Mutational analysis of a minibinder against CqsS

Target, the CAI-1 autoinducer sensor kinase/phosphatase CqsS from Pseudomonadota (possibly a single domain of it): MPPLQQKPQQVLVVDDNKSVGDAFAALLDKLGYQHELCDSPERALQKLLRRPYDALLLDLQMPGIDGAALARQLRNRRGPNRHVPIIGISAYTPEQLTADQRALFDNYLMKPVRLDALSSALAEVFPAKD

Starting binder, a helical protein of 81 residues: SSDDSEEIKKLRQKAYDLEFEMIAFQLEGDVSSPEFLKAMKEYRDVMKQLYKLLLSPEERKESEKELDKFMKYYLKLAASQ

The site on the target combined a largely nonpolar helical face (Val20, Ala23, Phe24, Ala26, Leu27), a stretch from Met110 to Asp116, and a loop from Ala91 to Thr93 that led into Glu95 and Gln96. Target Asp15, Asp16 and Asp59 formed an acidic patch near Lys111. The binder's first helix lay against the helical face, while its second and third helices reached the loops. All structures and outcomes here came from a model's predictions, and none was measured in a laboratory. Mutations are always in the binder, and each design was made from and compared with the current lead, initially the starting binder.

1. Gln26His/Leu27Phe/Glu62Asp. Binder Gln26 had hydrogen-bonded to the target backbone at Val113 and Leu115, binder Leu27 had rested on target Ala26, Leu27 and Lys30, and Glu62 had sat near the like-charged target Glu95. By the model, this design was far less likely to bind. It could not be placed reliably on the target. Rigid rings may have suited positions 26 and 27 poorly, but no single mutation could be blamed.

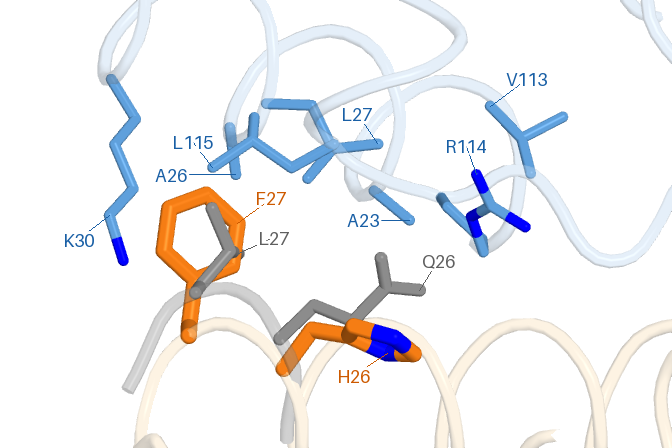
Leu27Phe and Gln26His near target Leu27, Lys30, Val113 and Leu115, with old side chains gray, new ones orange and target residues blue. Throughout, dashed lines are the polar contacts of just the one model drawn; some don't hold up in repeat predictions, and the text doesn't count them.

2. Leu67Glu. This third-helix leucine had only grazed target Lys111 and Pro112. The variant was expected to be a weaker binder. The glutamate found no steady partner, and binder Glu59 lost contact with target Gln96. A carboxylate is costly to strip of water, which may have made it a poor occupant of this spot beside a proline.

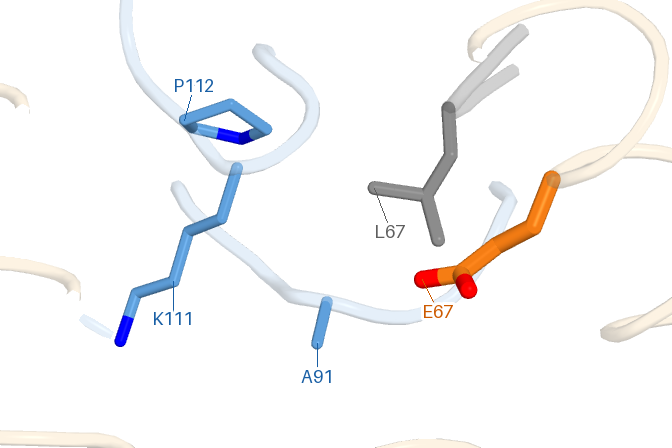
Leu67Glu with target Ala91, Lys111 and Pro112.

3. Leu27Gln/Tyr43Leu/Leu67Tyr. Binder Leu27 had met the target's helical face, Tyr43 in the second helix had lain against target Pro112, and Leu67 had been at the fringe of that proline. The combination was far inferior by the score, and no dependable complex emerged. A polar amide on the nonpolar face and the loss of a ring beside the proline were both plausible causes.

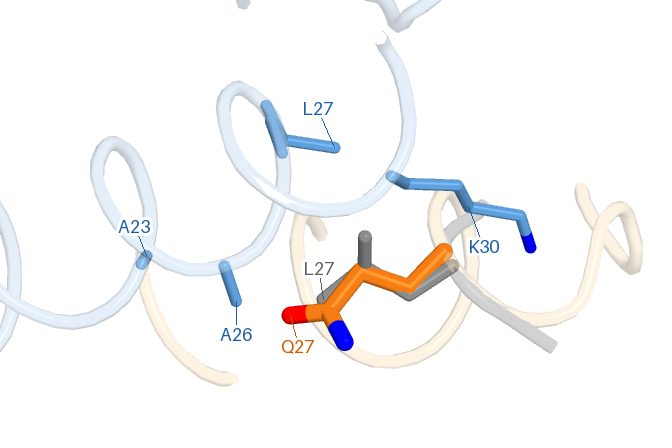
Leu27Gln with target Ala23, Ala26, Leu27 and Lys30.

4. Glu62Arg/Ser63Asn/Tyr74Phe. In the third helix, Glu62 had faced target Glu95, Ser63 had scarcely reached target Tyr92, Thr93 and Gln96, and Tyr74 had leaned on target Arg114. This design was expected to be a stronger binder and became the current lead. Arg62 hydrogen-bonded to target Thr93 and lay against Glu95. Asn63 contacted target Tyr92 and bonded to the Thr93 backbone, while Phe74 stayed on Arg114. Relief of charge repulsion and the longer reach of asparagine could both have helped, though their shares were not separated.

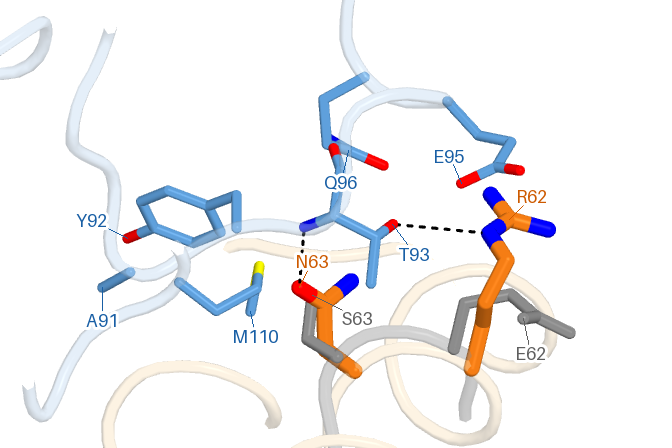
Ser63Asn and Glu62Arg with target Tyr92, Thr93, Glu95 and Gln96.

5. Tyr16Arg. In the current lead, this first-helix tyrosine had rested on target Asn17. The model judged the variant more likely to bind, and it was carried forward. Arg16 kept that contact and formed salt bridges with target Asp15 and Asp59. A long, positive side chain apparently complemented the acidic patch well enough to offset its closeness to target Lys111.

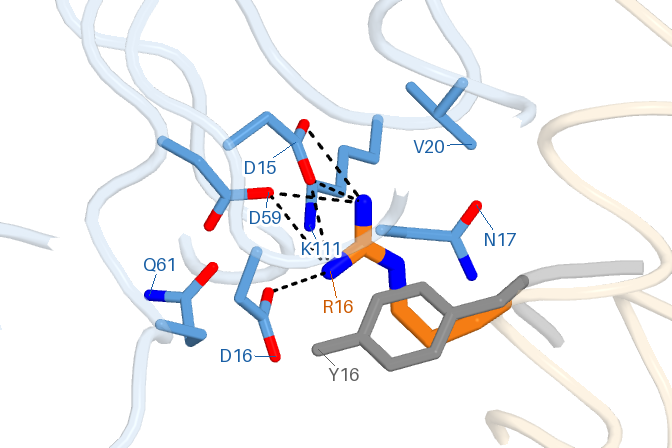
Tyr16Arg with target Asp15, Asp16, Asn17, Asp59 and Lys111.

6. Arg62Lys. The arginine had lain against target Glu95. The score was essentially unchanged, and the current lead was kept. Lysine made only glancing contact with target Thr93 and Glu95, which suggested that close packing here mattered little as long as the like-charge pairing was avoided.

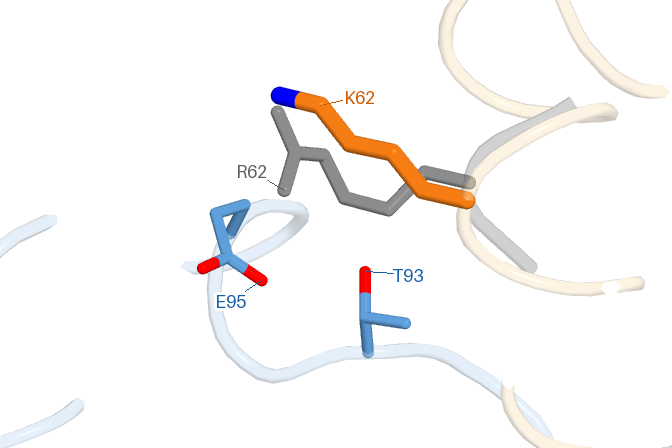
Arg62Lys with target Thr93 and Glu95.

7. Arg12Gly. Binder Arg12, in the first helix, had just brushed target Tyr92. The variant was expected to bind about equally well and was not adopted. Glycine had no steady contact with the target, so the arginine had probably contributed little to the interface.

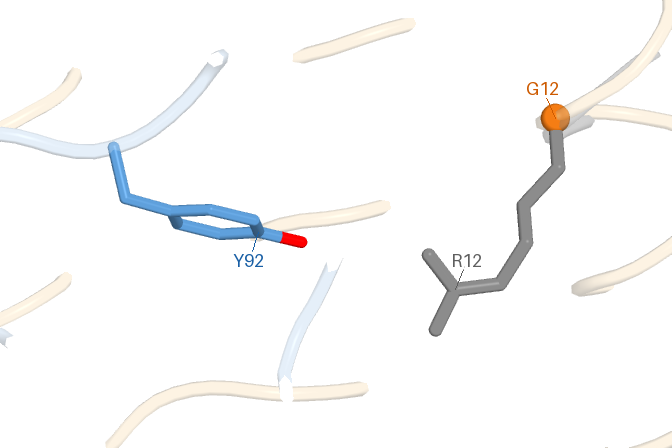
Arg12Gly with target Tyr92.

8. Glu19Met. This first-helix glutamate had packed against target Lys111 and formed a salt bridge with it. The variant was expected to be a much weaker binder, and the model found no convincing arrangement for it. Methionine has a similar length but no charge, so the result pointed to the carboxylate as the important feature. Without it, target Lys111 may have lacked a counter-charge, with the positive binder Arg16 close by.

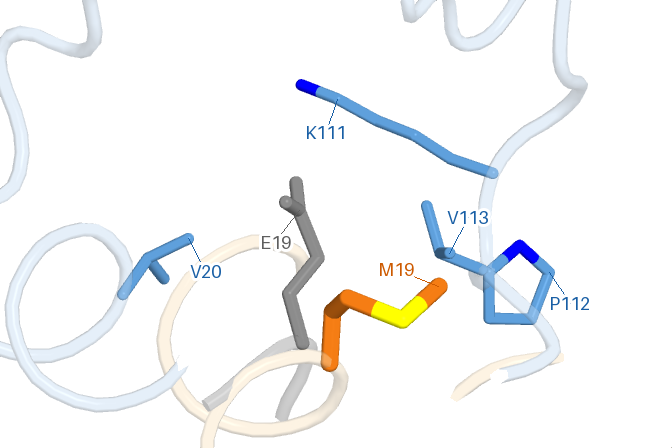
Glu19Met, laid onto the earlier design's pose, with target Val20, Lys111 and Pro112.

9. Phe20Pro. The binder's phenylalanine had covered target Ser19 and Ala23. By the model, binding was about as likely as before, and the current lead stayed. Pro20 touched target Ser19 and Val20, and binder Ile23 also reached Val20. Binder Arg16 traded its salt bridges for a backbone hydrogen bond with target Asn17 and no longer sat near Lys111. These shifts may have balanced, although they did not explain why a residue that usually disrupts helices was tolerated.

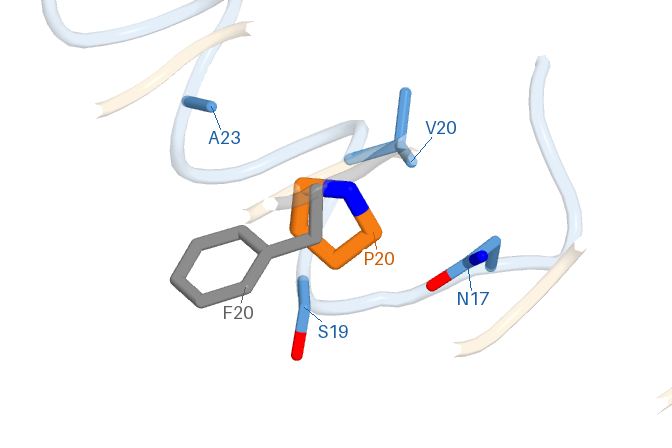
Phe20Pro with target Asn17, Ser19, Val20 and Ala23.

10. Glu19Asp. The glutamate had been the salt-bridge partner of target Lys111. This design was level with the current lead by the score and did not replace it. Aspartate preserved the salt bridge, and binder Arg16 again left the acidic patch for target Asn17. Set beside design 8, this suggested that charge mattered more than length at position 19.

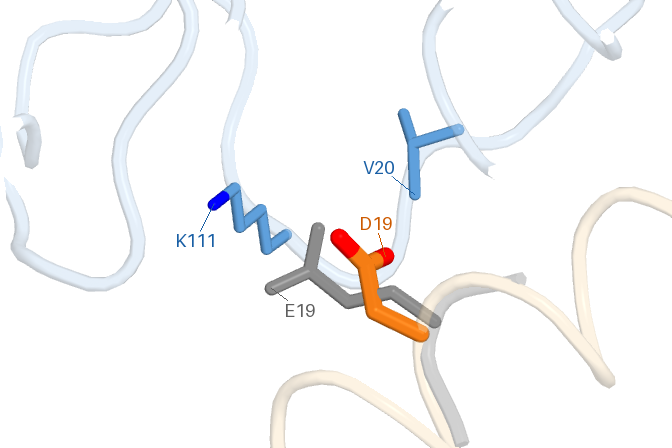
Glu19Asp with target Val20 and Lys111.

11. Glu19Phe/Ile23Lys/Leu27Pro. Binder Glu19 had paired with target Lys111, Ile23 had nestled against target Ala23, Phe24 and Leu115, and binder Leu27 had covered the adjoining helical face. The design was far less likely to bind, by the model, and its position on the target was uncertain. Losing the acid might have been enough, as in design 8. A charge in the nonpolar patch and a proline in the helix were further possible liabilities.

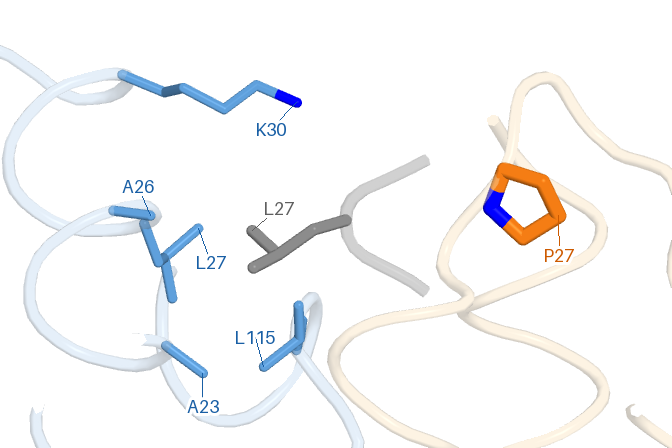
Leu27Pro, laid onto the earlier design's pose, with target Ala23, Ala26, Leu27 and Leu115.

12. Glu19Asp/Gln26Tyr/Tyr73Glu. Binder Glu19 had bridged to target Lys111, and Gln26 had bonded to the target backbone at Val113 and Leu115. Binder Tyr73 had lain on target Arg114 and hydrogen-bonded to Asp116. By the score, the variant was greatly inferior. Asp19 touched the lysine without a salt bridge, Tyr26 kept the bond to Leu115 but not to Val113, and Glu73 hardly reached Arg114. Binder Ile23 also lost target Phe24 and Leu115. Since Glu19Asp alone had been tolerated, suspicion fell on the other mutations or on the combination.

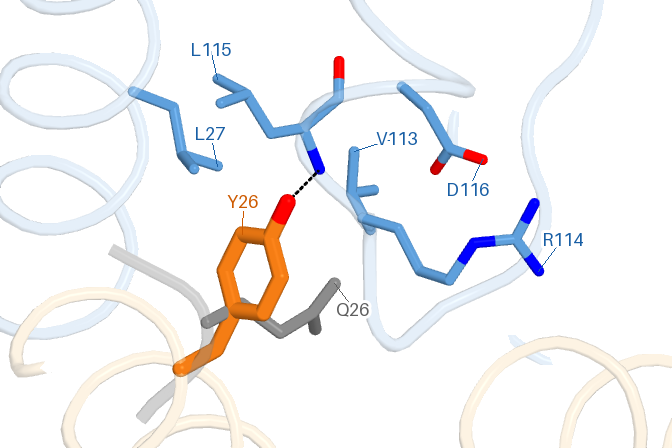
Gln26Tyr with target Leu27, Val113, Arg114 and Leu115.

13. Phe74Tyr. The phenylalanine had rested on target Arg114, and this mutation restored the starting residue. No real change in binding was expected, and phenylalanine was retained. Tyrosine made the same contact, so the hydroxyl seemed immaterial. By inference, the gain in design 4 had come mainly from position 62, position 63 or both.

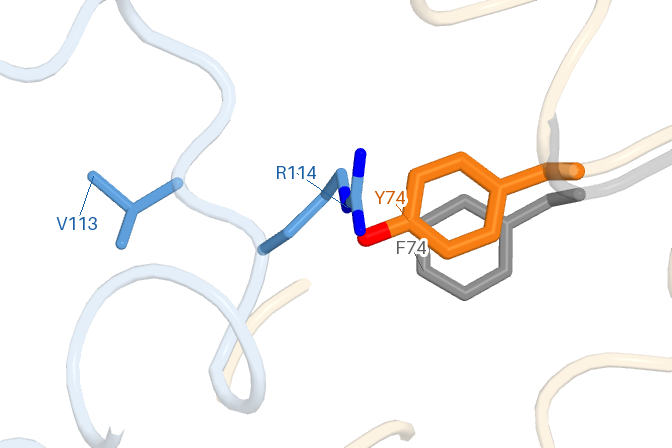
Phe74Tyr with target Val113 and Arg114.

14. Glu19Lys/Tyr43Phe/Phe70Tyr. Binder Glu19 and Tyr43 had both contacted target Lys111, and Tyr43 and Phe70 had flanked target Pro112, with Phe70 also touching Arg114. A much weaker binder was expected, and no trustworthy complex was obtained. Reversing the charge opposite target Lys111 was the likeliest cause, although the aromatic exchanges were not tested separately.

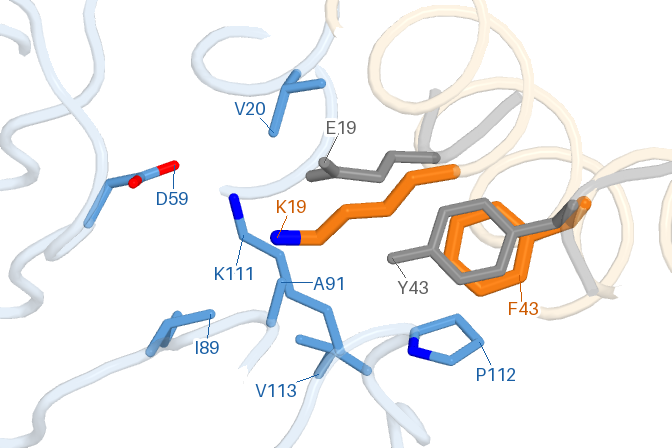
Glu19Lys and Tyr43Phe, laid onto the earlier design's pose, with target Asp59, Lys111 and Pro112.

15. Met47Tyr/Asn63Tyr/Tyr73Asn. Binder Met47, in the second helix, had grazed target Ala91. Asn63 had engaged target Tyr92 and the Thr93 backbone, and Tyr73 had contacted target Arg114 and Asp116. The design was inferior by the score. Tyr47 packed against target Ala91 and hydrogen-bonded to Gln61, and Tyr63 touched target Tyr92 and Gln96. However, the bond to Thr93 disappeared, Asn73 had no steady partner, and binder Tyr51 lost its bond to the target Ala91 backbone. The added bulk may have disturbed the fit along this loop.

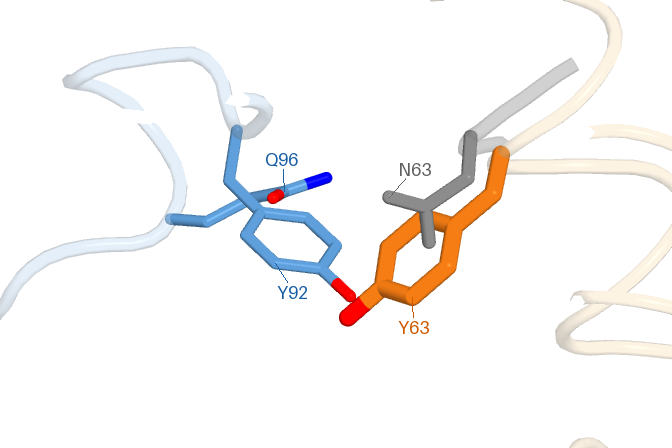
Asn63Tyr with target Tyr92 and Gln96, the old binder laid onto the new pose.

16. Leu55Ala. This leucine, in the loop between the second and third helices, had packed against target Tyr92. The variant was expected to be a stronger binder and became the current lead. Alanine only skimmed the tyrosine, but binder Arg62 regained a hydrogen bond to target Thr93, and binder Glu66 moved from target Thr93 to Met110. The smaller side chain may have let the third helix settle more favorably.

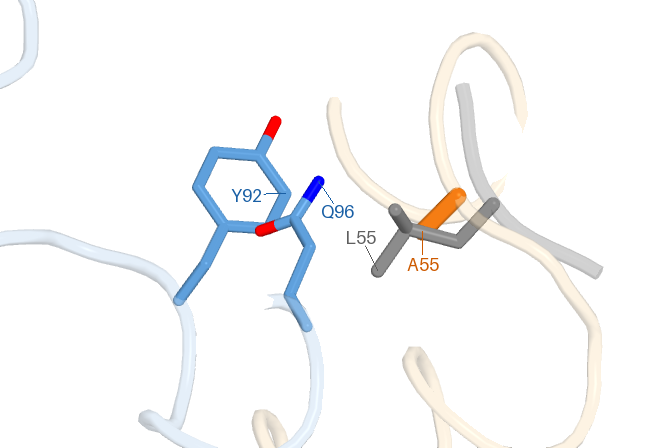
Leu55Ala with target Tyr92 and Gln96.

17. Leu27Val. The binder's leucine had spanned target Ala23, Ala26, Leu27 and Leu115, with a backbone hydrogen bond to Lys30. The model rated the variant less likely to bind. Valine kept that bond and the contacts with target Ala26 and Leu27, but no longer reached Ala23 or Leu115. Nonpolar character alone was apparently insufficient without the length of leucine.

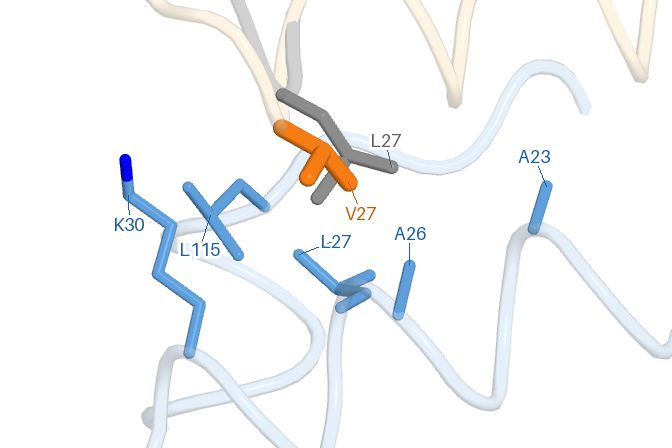
Leu27Val with target Ala23, Ala26, Leu27, Lys30 and Leu115.

18. Met47Tyr/Arg62Ser/Leu67Tyr. Binder Met47 had lightly touched target Ala91, Arg62 had engaged target Thr93 and Glu95, and Leu67 now lay against target Pro112. This design proved far inferior by the score. Tyr47 again bonded to target Gln61 and packed against Ala91, as well as Tyr92, but neither Ser62 nor Tyr67 held a steady contact. Those losses may have outweighed the gains, or Tyr47 may itself have been unfavorable, as it was never tested alone.

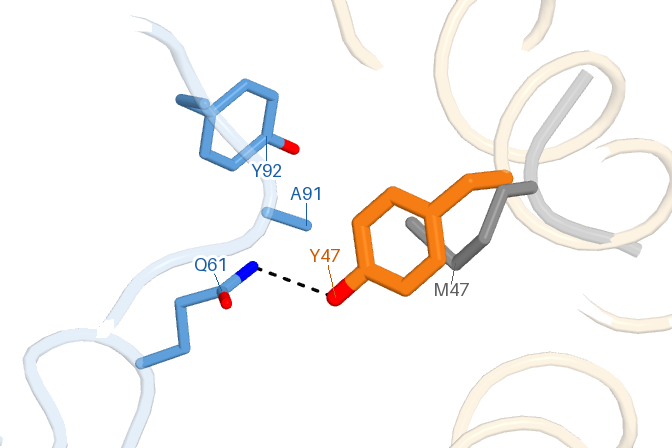
Met47Tyr with target Gln61, Ala91 and Tyr92.

The best design overall was design 16, which carried Tyr16Arg/Leu55Ala/Glu62Arg/Ser63Asn/Tyr74Phe. It was far superior to the starting binder by the score, and its interface was predicted with confidence.

Final binder: SSDDSEEIKKLRQKARDLEFEMIAFQLEGDVSSPEFLKAMKEYRDVMKQLYKLLASPEERKRNEKELDKFMKYFLKLAASQ

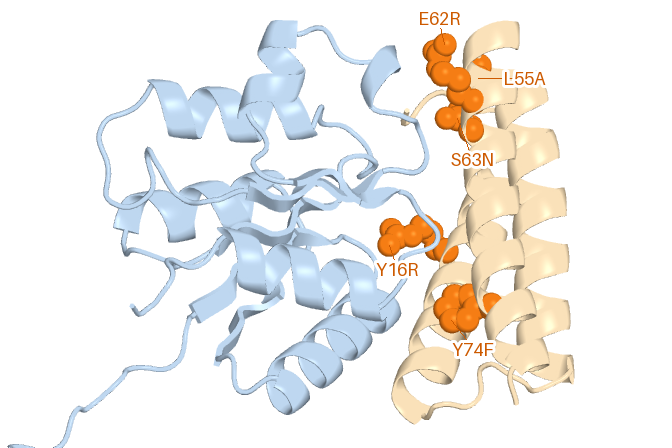
The final complex, with the target pale blue, the binder pale orange and the side chains that differ from the start shown as orange spheres.

The predictions favored an acidic residue at binder position 19, opposite target Lys111, and arginine over tyrosine at position 16, near the acidic patch. The glutamate or aspartate at 19 seemed the firmer requirement, since the Arg16 salt bridges came and went with little effect. On the nonpolar face, leucine was favored at 27, alongside Ile23 and the backbone-bonding Gln26, although these last residues were only changed in combinations.

Around target Pro112 and Arg114, the best designs kept Leu67 and aromatic rings at binder positions 43, 70, 73 and 74, with phenylalanine or tyrosine serving equally at 74. Along the target's Tyr92 loop, the predictions favored a small residue at 55 and the pairing of arginine or lysine at 62 with asparagine at 63. Positions 12 and 20 tolerated the changes tried. The clearest things to avoid were loss of the negative charge at 19, a shorter side chain at 27 and an acid at 67. Designs with new rings at 26, 27, 47, 63 or 67 also fared poorly, though always with other mutations present.